# Reading an antibody interface against a DUF3606 domain

The starting design is an antibody Fv that rests mainly through its heavy chain (HC) on a DUF3606 domain-containing protein from Rubrivivax sp., with the light chain (LC) at the edge.

Target sequence: MTAPLHAHLAGRADTPPRIDIADPDDLSAWAERLDVQADELRDAVLQVGDEAEAVELVLKGSVTVSTSH

Starting design: VH: QVQLQESGPGLVKPSETLSLTCTVSGGSVKYQFWSWIRQPPGKGLEWIGYILHKGGEEYNPSLKSRVTISVDTAKNQFSLNLNSVTAADTAVYYCARLPVGVSDSGSLFFVMDVWGQGTPVTVSS VL: DIVMTQSPLSLPVTPGEPASMSCRSSQSLLDDNGDNYLDWYLQKPGQSPQLLIYLASNRFSGVSDRFSGSGSGTNFTLKISRVEAEDVGVYYCMQSLEIPYTFGPGTKVDIK

The predicted pose of the binder on its target:
């Protein structure tokens, strides 16, 4: 395993990004960034909330995209 | 309103495989981490492992050679298989939901917020 | 493995009085962001564990404000401001900083 999840969130202390599934453009942009289908992304947000890092973790098994620019 | 229910045989013979299933109701097994924990009689809690619904799993190193956790999305269940059991594996087994959160400081963390009732398992010949 | 210890192992209490218990870890549970990966669970007699406190000091949803957690690094405290009969059970601390996640041995709270 990666160590505790926090050990992989290097270099960010700003407001954690959030995914707005009510905004079709935001949903599409995040689905493209994460390389998932928009309906998968929507389902994940409904399940675990809108914090992008948590959503990426449950979709991908790790967090690299939400924390990079 | 997510609820978890463990099921499986209460008695397992030594050297055989312990198989337990956790049924998830009031929510989906998808897009979530799920965990198994056990408690030997009169003793404390031991974390067994977790799985992300698509097979990202981690196990307690003390059990890793014998344990598999899996998810069945069609049945909305996740399962525990523990091979080659001995009397030391006698315990109450719990399943738990392991939601992920992000702290105000930006840390990812887990909690075990919903637990099953527990199912007792005895390993005896 | 991070070893968790708790004291006292047995804590007789009188309803209406405060209670306090300690948890120690064999290494720091503090991450780079200042969060402590220490959770508290209560297992009431005959029940499964229930989450009380996460990240050392955050009260889980629905948990009475009589419970408070504090501490940092390797030393943590759970306090009950006014004990009620329903608080009887075993209190476990658990670290979630690294695999394997490990529990303390528990503090058994009983009415004396």

Numbering is sequential along each chain. Every structure and binding effect here is a model's presumably reasonable guess, and none has been measured.

CDR-H1 lies along a target helix, where the backbones of HC Ser28 and Lys30 hydrogen-bond to Gln47 and HC Tyr31 covers Asp43, Ala44, Gln47 and Leu59. HC Phe33 meets the target's Leu57 and Val58, HC Lys54 forms a salt bridge with its Glu40, and CDR-H3 stretches from its Ala54 toward the N-terminal segment.

## Round 1: HC L108Y

HC Leu108, in CDR-H3, sits against the target's Leu9, Glu53, Ala54 and Val63. Is there room for tyrosine?

Predicted binding is reduced. The model cannot place the complex reliably, so contacts offer no explanation, though a rigid phenol may fit this mostly nonpolar spot poorly.

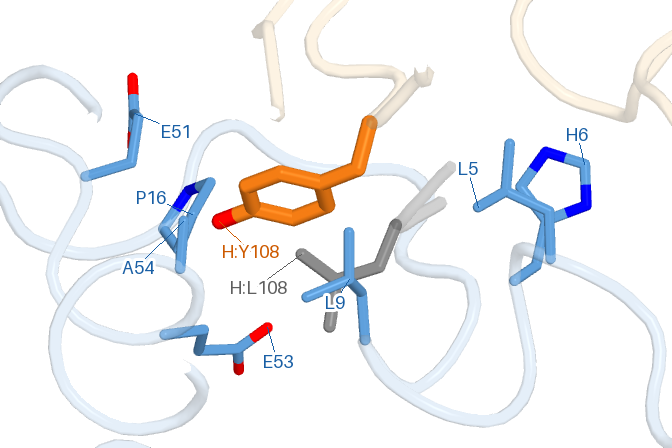
HC L108Y near target Leu9, Glu53 and Ala54, with the old side chain gray, the new one orange and target residues blue. Each close-up shows one of several predicted models, with close polar atoms joined by dashes; some don't hold up in repeat predictions, and the text doesn't count them.

## Round 2: LC L97F

LC Leu97, in CDR-L3, leans on the target's His6. Would an aromatic ring make a better partner?

Predicted binding is essentially unchanged. Phenylalanine only grazes target Pro4, suggesting that the His6 contact contributes little.

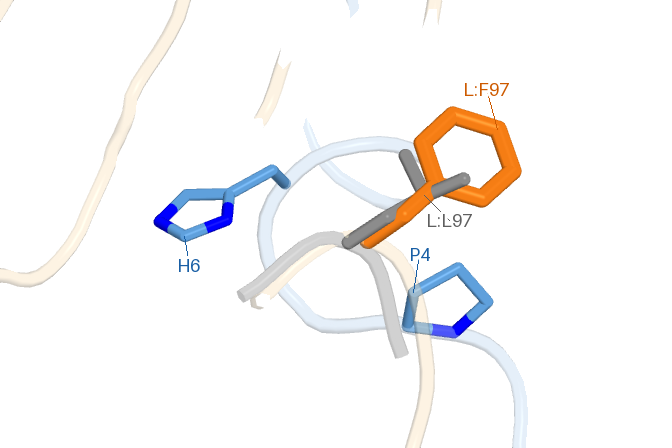
LC L97F with target Pro4 and His6.

## Round 3: HC S107G

HC Ser107, in CDR-H3, just brushes the target's Leu9. What happens without its side chain?

The design scores level with the running best. Glycine makes no lasting contact, and so faint a touch is probably dispensable.

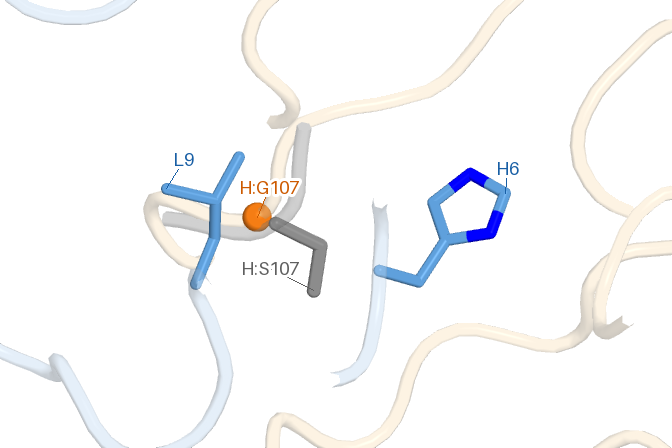
HC S107G with target His6 and Leu9.

## Round 4: LC Y37I

LC Tyr37, in CDR-L1, lies against the target's His6 and hydrogen-bonds to it. Can isoleucine, with neither ring nor hydroxyl, stand in?

Predicted affinity holds steady. Isoleucine keeps no regular hold on the target, the binder shifts, and HC Phe110 leaves target Leu5. The N-terminal segment seems a weak anchor.

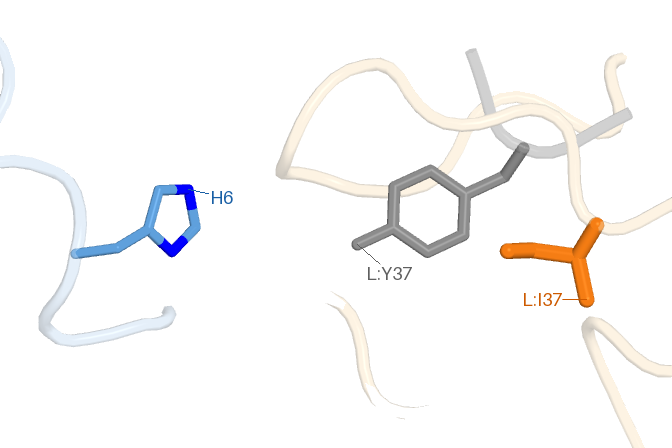
LC Y37I with target His6.

## Round 5: LC L97Y

Tyrosine offers a hydroxyl that could bond with a histidine. How does it fare in place of LC Leu97, beside target His6?

Predicted binding stays about the same. Tyrosine finds no consistent partner, so, as with phenylalanine, this position appears to matter little.

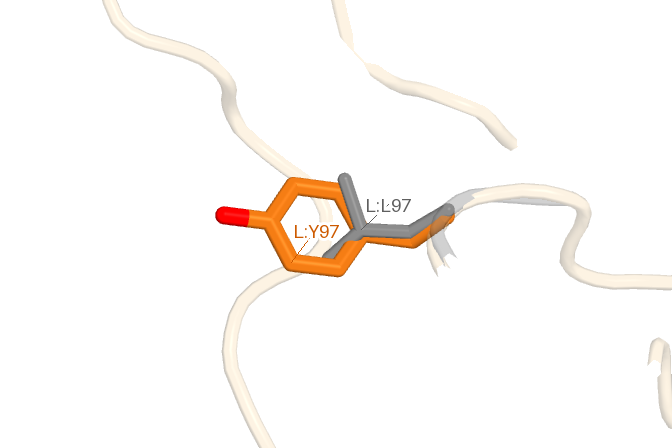
LC L97Y, with no target residue near enough to draw.

## Round 6: LC Y101H

LC Tyr101, in CDR-L3, has no persistent contact with the target. Does a smaller, more polar ring make a difference?

The model finds the design about as likely to bind. Histidine also stays clear, while HC Phe110 trades target Leu5 for Leu57, apparently an even exchange.

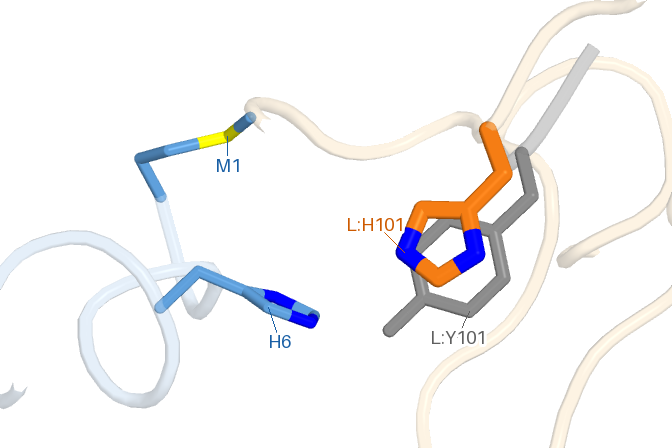
LC Y101H with target Met1 and His6.

## Round 7: HC P99N

HC Pro99, near the base of CDR-H3, makes no regular target contact. What follows when asparagine replaces its backbone-locking ring?

Predicted affinity increases, and this becomes the running best. Asparagine only skims target Val48, but the binder resettles. HC Gln32 gains target Gln47, HC Val100 moves from Leu57 to Val48, and HC Phe110 moves from Leu5 to Leu57. The benefit is probably indirect, with a freer loop seating better on the helices.

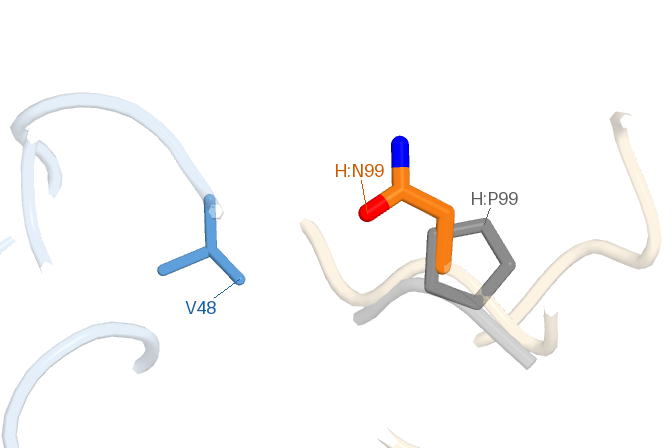
HC P99N with target Val48.

## Round 8: HC L108Y

With Asn99 in place, HC Leu108 touches the target's Glu53, Ala54, Leu57 and Val63. Does tyrosine suit these surroundings?

Predicted binding falls sharply. Again the model settles on no dependable arrangement, so poor fit of the ring remains only a guess.

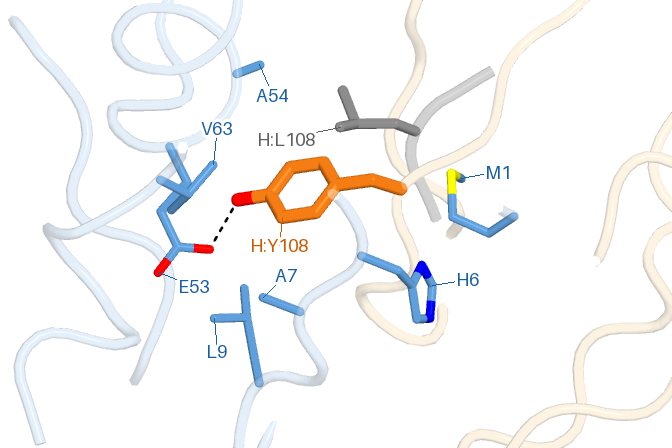
HC L108Y with target residues including Glu53, Ala54 and Val63.

## Round 9: HC L52W

HC Leu52, in CDR-H2, rests on the target's Val58. Could tryptophan's broad ring make more of this site?

The design scores below the running best. Tryptophan hydrogen-bonds to the Val58 backbone and spreads across target Val58, Leu59, Lys60 and Gly61. However, the binder shifts, CDR-H3 contacts rearrange, and HC Leu108 loses target Ala54. The bulk may disturb the surrounding fit.

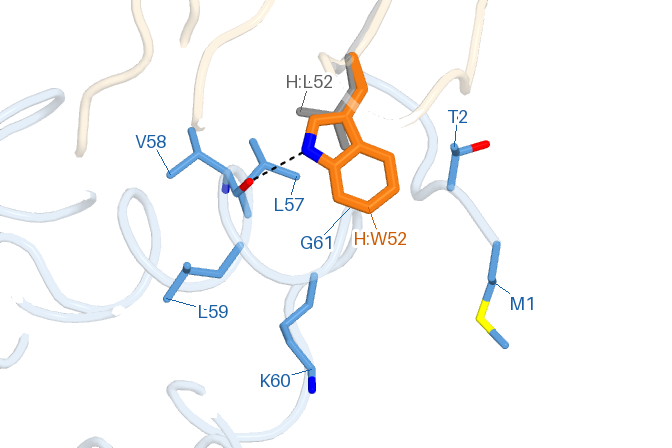
HC L52W with target residues including Val58, Leu59, Lys60 and Gly61.

## Round 10: HC V100W

HC Val100, in CDR-H3, nestles against the target's Val48 and Ala54. Will this hydrophobic patch take a much larger side chain?

Predicted affinity decreases greatly. The binder docks differently, with tryptophan against target His6, Ala54, Leu57 and Val58, presumably because the original space is too tight.

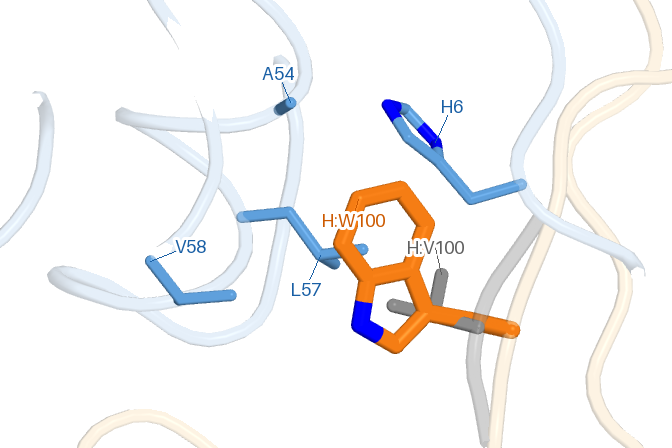
HC V100W with target His6, Ala54, Leu57 and Val58.

## Round 11: HC L52P

Proline is nonpolar too, but short and rigid. Can it take over from HC Leu52 against target Val58?

By the model, this design is far less likely to bind. Proline loses the contact, and HC Leu108 comes away from target Ala54. It probably lacks the reach and may distort CDR-H2.

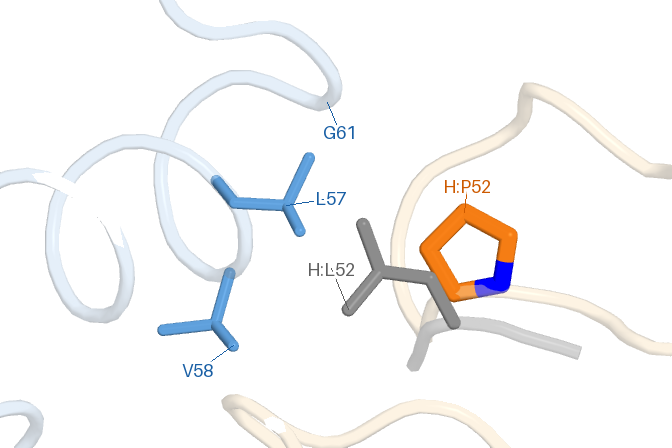
HC L52P with target Leu57, Val58 and Gly61.

## Round 12: HC V100P

What does proline do in place of HC Val100, against the target's Val48 and Ala54?

Predicted binding is improved, and the change is carried forward. Proline keeps both partners, although HC Leu108 lets go of target Glu53 and Val63. Contacts alone do not explain the gain, but proline may steady the loop while fitting where tryptophan does not.

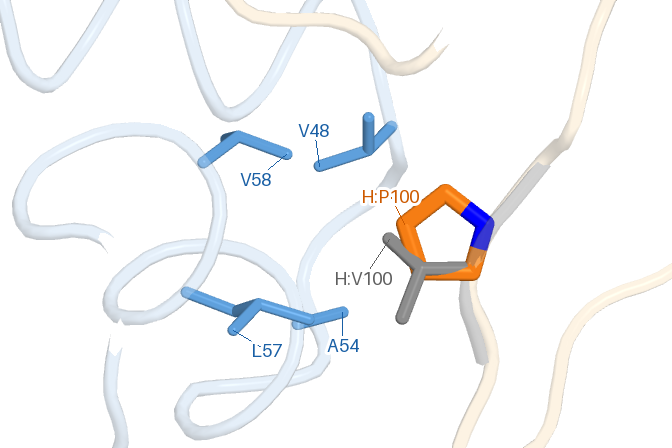
HC V100P with target Val48, Ala54, Leu57 and Val58.

## Round 13: HC G101K

HC Gly101, in CDR-H3, lightly touches the target's Glu51. How does a long, positively charged side chain behave here?

The change is expected to enhance affinity and joins the running best. The binder shifts, yet lysine still only brushes Glu51, with no salt bridge evident. Longer-range attraction to this acidic surface, or a less floppy backbone, could be responsible.

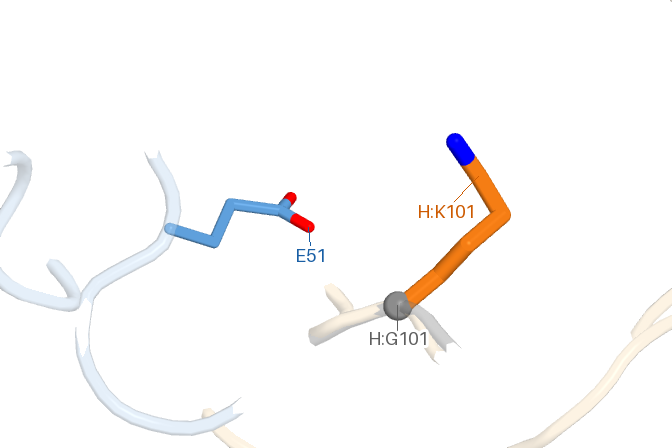
HC G101K with target Glu51.

## Round 14: HC D104P

HC Asp104, further along CDR-H3, grazes the target's Pro16. Does trading its charge for rigidity matter?

Predicted binding hardly moves, so aspartate stays. Proline makes the same glancing contact, suggesting a tolerant, peripheral position.

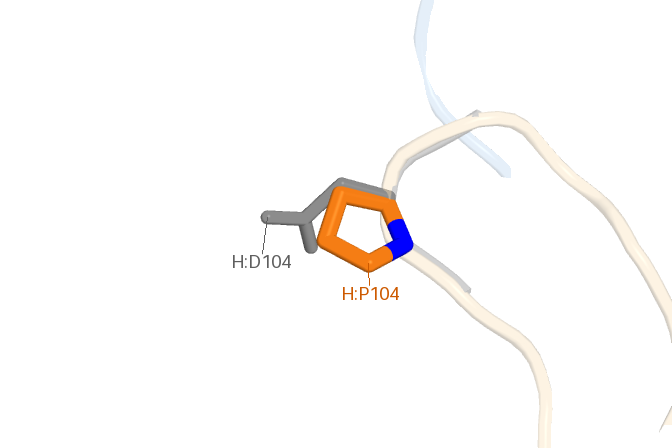
HC D104P, with no target residue within drawing range.

## Round 15: HC L52F

HC Leu52 still meets target Val58. What about phenylalanine, a smaller aromatic than tryptophan?

The design scores far below the running best. The ring reaches target Val58, Lys60 and Gly61, HC Lys54 hydrogen-bonds to the Leu59 backbone, and HC Pro100 gains Val58. These additions do not explain the drop, though a flat ring may suit the site less than branched leucine.

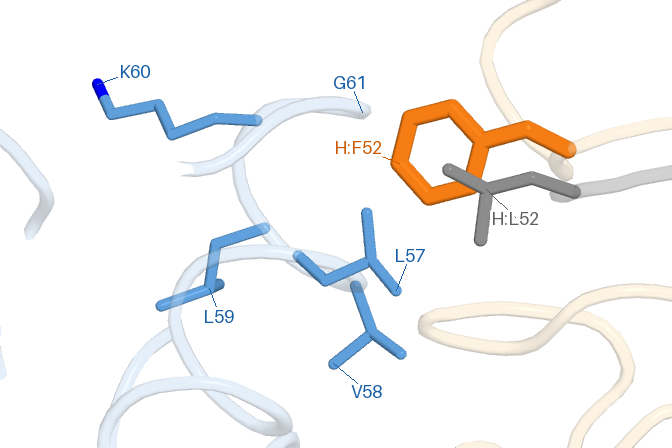
HC L52F with target Leu57, Val58, Leu59, Lys60 and Gly61.

## Round 16: HC L52P

CDR-H3 now also carries Pro100 and Lys101. In this setting, can proline replace HC Leu52 at target Val58?

Predicted affinity decreases. Proline again loses touch with the target, and the binder shifts, bringing HC Lys54 against target Leu59. That seemingly cannot make up for the missing leucine.

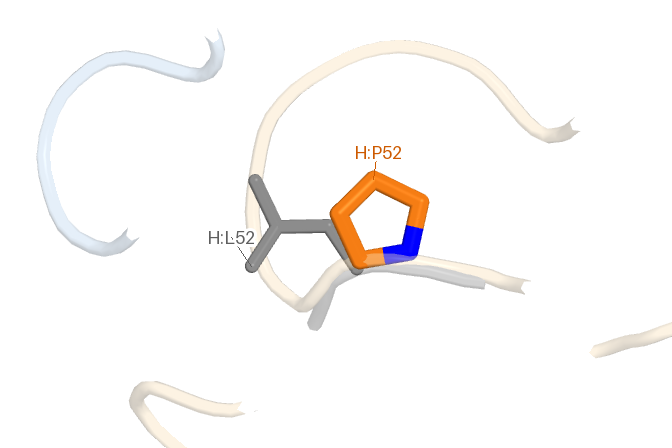
HC L52P, with no target residue close enough to appear.

## Round 17: HC Q32N

HC Gln32, in CDR-H1, lies against the target's Gln47. Does the same amide work on a shorter arm?

The change is expected to reduce affinity. Asparagine only skims target Gln47, Val48 and Val58, and the binder slides. The backbone hydrogen bond to Gln47 passes from HC Lys30 to Tyr31, Tyr31 loses Val58, and HC Pro100 trades Val48 for Val58. Glutamine's length probably helps keep the loops aligned.

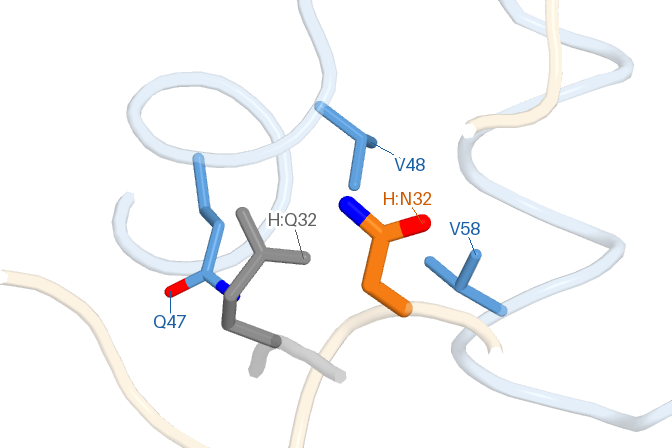
HC Q32N with target Gln47, Val48 and Val58.

## The resulting design

The best design overall carries HC P99N+V100P+G101K. Its predicted binding is much improved over the start, and the model is confident of its interface.

Final design: VH: QVQLQESGPGLVKPSETLSLTCTVSGGSVKYQFWSWIRQPPGKGLEWIGYILHKGGEEYNPSLKSRVTISVDTAKNQFSLNLNSVTAADTAVYYCARLNPKVSDSGSLFFVMDVWGQGTPVTVSS VL: DIVMTQSPLSLPVTPGEPASMSCRSSQSLLDDNGDNYLDWYLQKPGQSPQLLIYLASNRFSGVSDRFSGSGSGTNFTLKISRVEAEDVGVYYCMQSLEIPYTFGPGTKVDIK

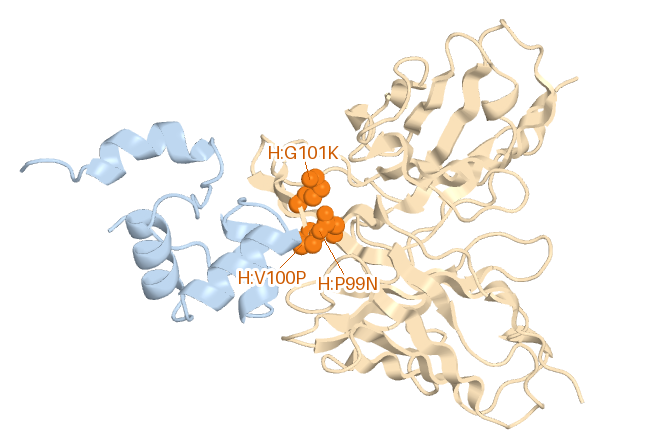
The final complex, with the target pale blue, the binder pale orange and the changed side chains as orange spheres.

## What this target wants

The predictions favor a heavy-chain grip on the target's helices. Its Gln47 takes backbone hydrogen bonds from HC Ser28 and Lys30 and lies against HC Tyr31 and a full-length Gln32. Its nonpolar patch of Val48, Ala54, Leu57 and Val58 is covered by HC Phe33, Leu52, Pro100, Leu108 and Phe110, while HC Val102 meets Pro16 and hydrogen-bonds through its backbone to Glu51.

In CDR-H3, the model prefers asparagine to proline at 99, compact proline at 100, and lysine at 101 near the target's acidic Glu51. It disfavors the aromatics tried at HC 52, 100 and 108, proline at 52, and a shorter side chain at 32. Light-chain changes around target His6 make little predicted difference. Above all, the predictions favor side chains sized to their site, even over larger ones that touch more of the target.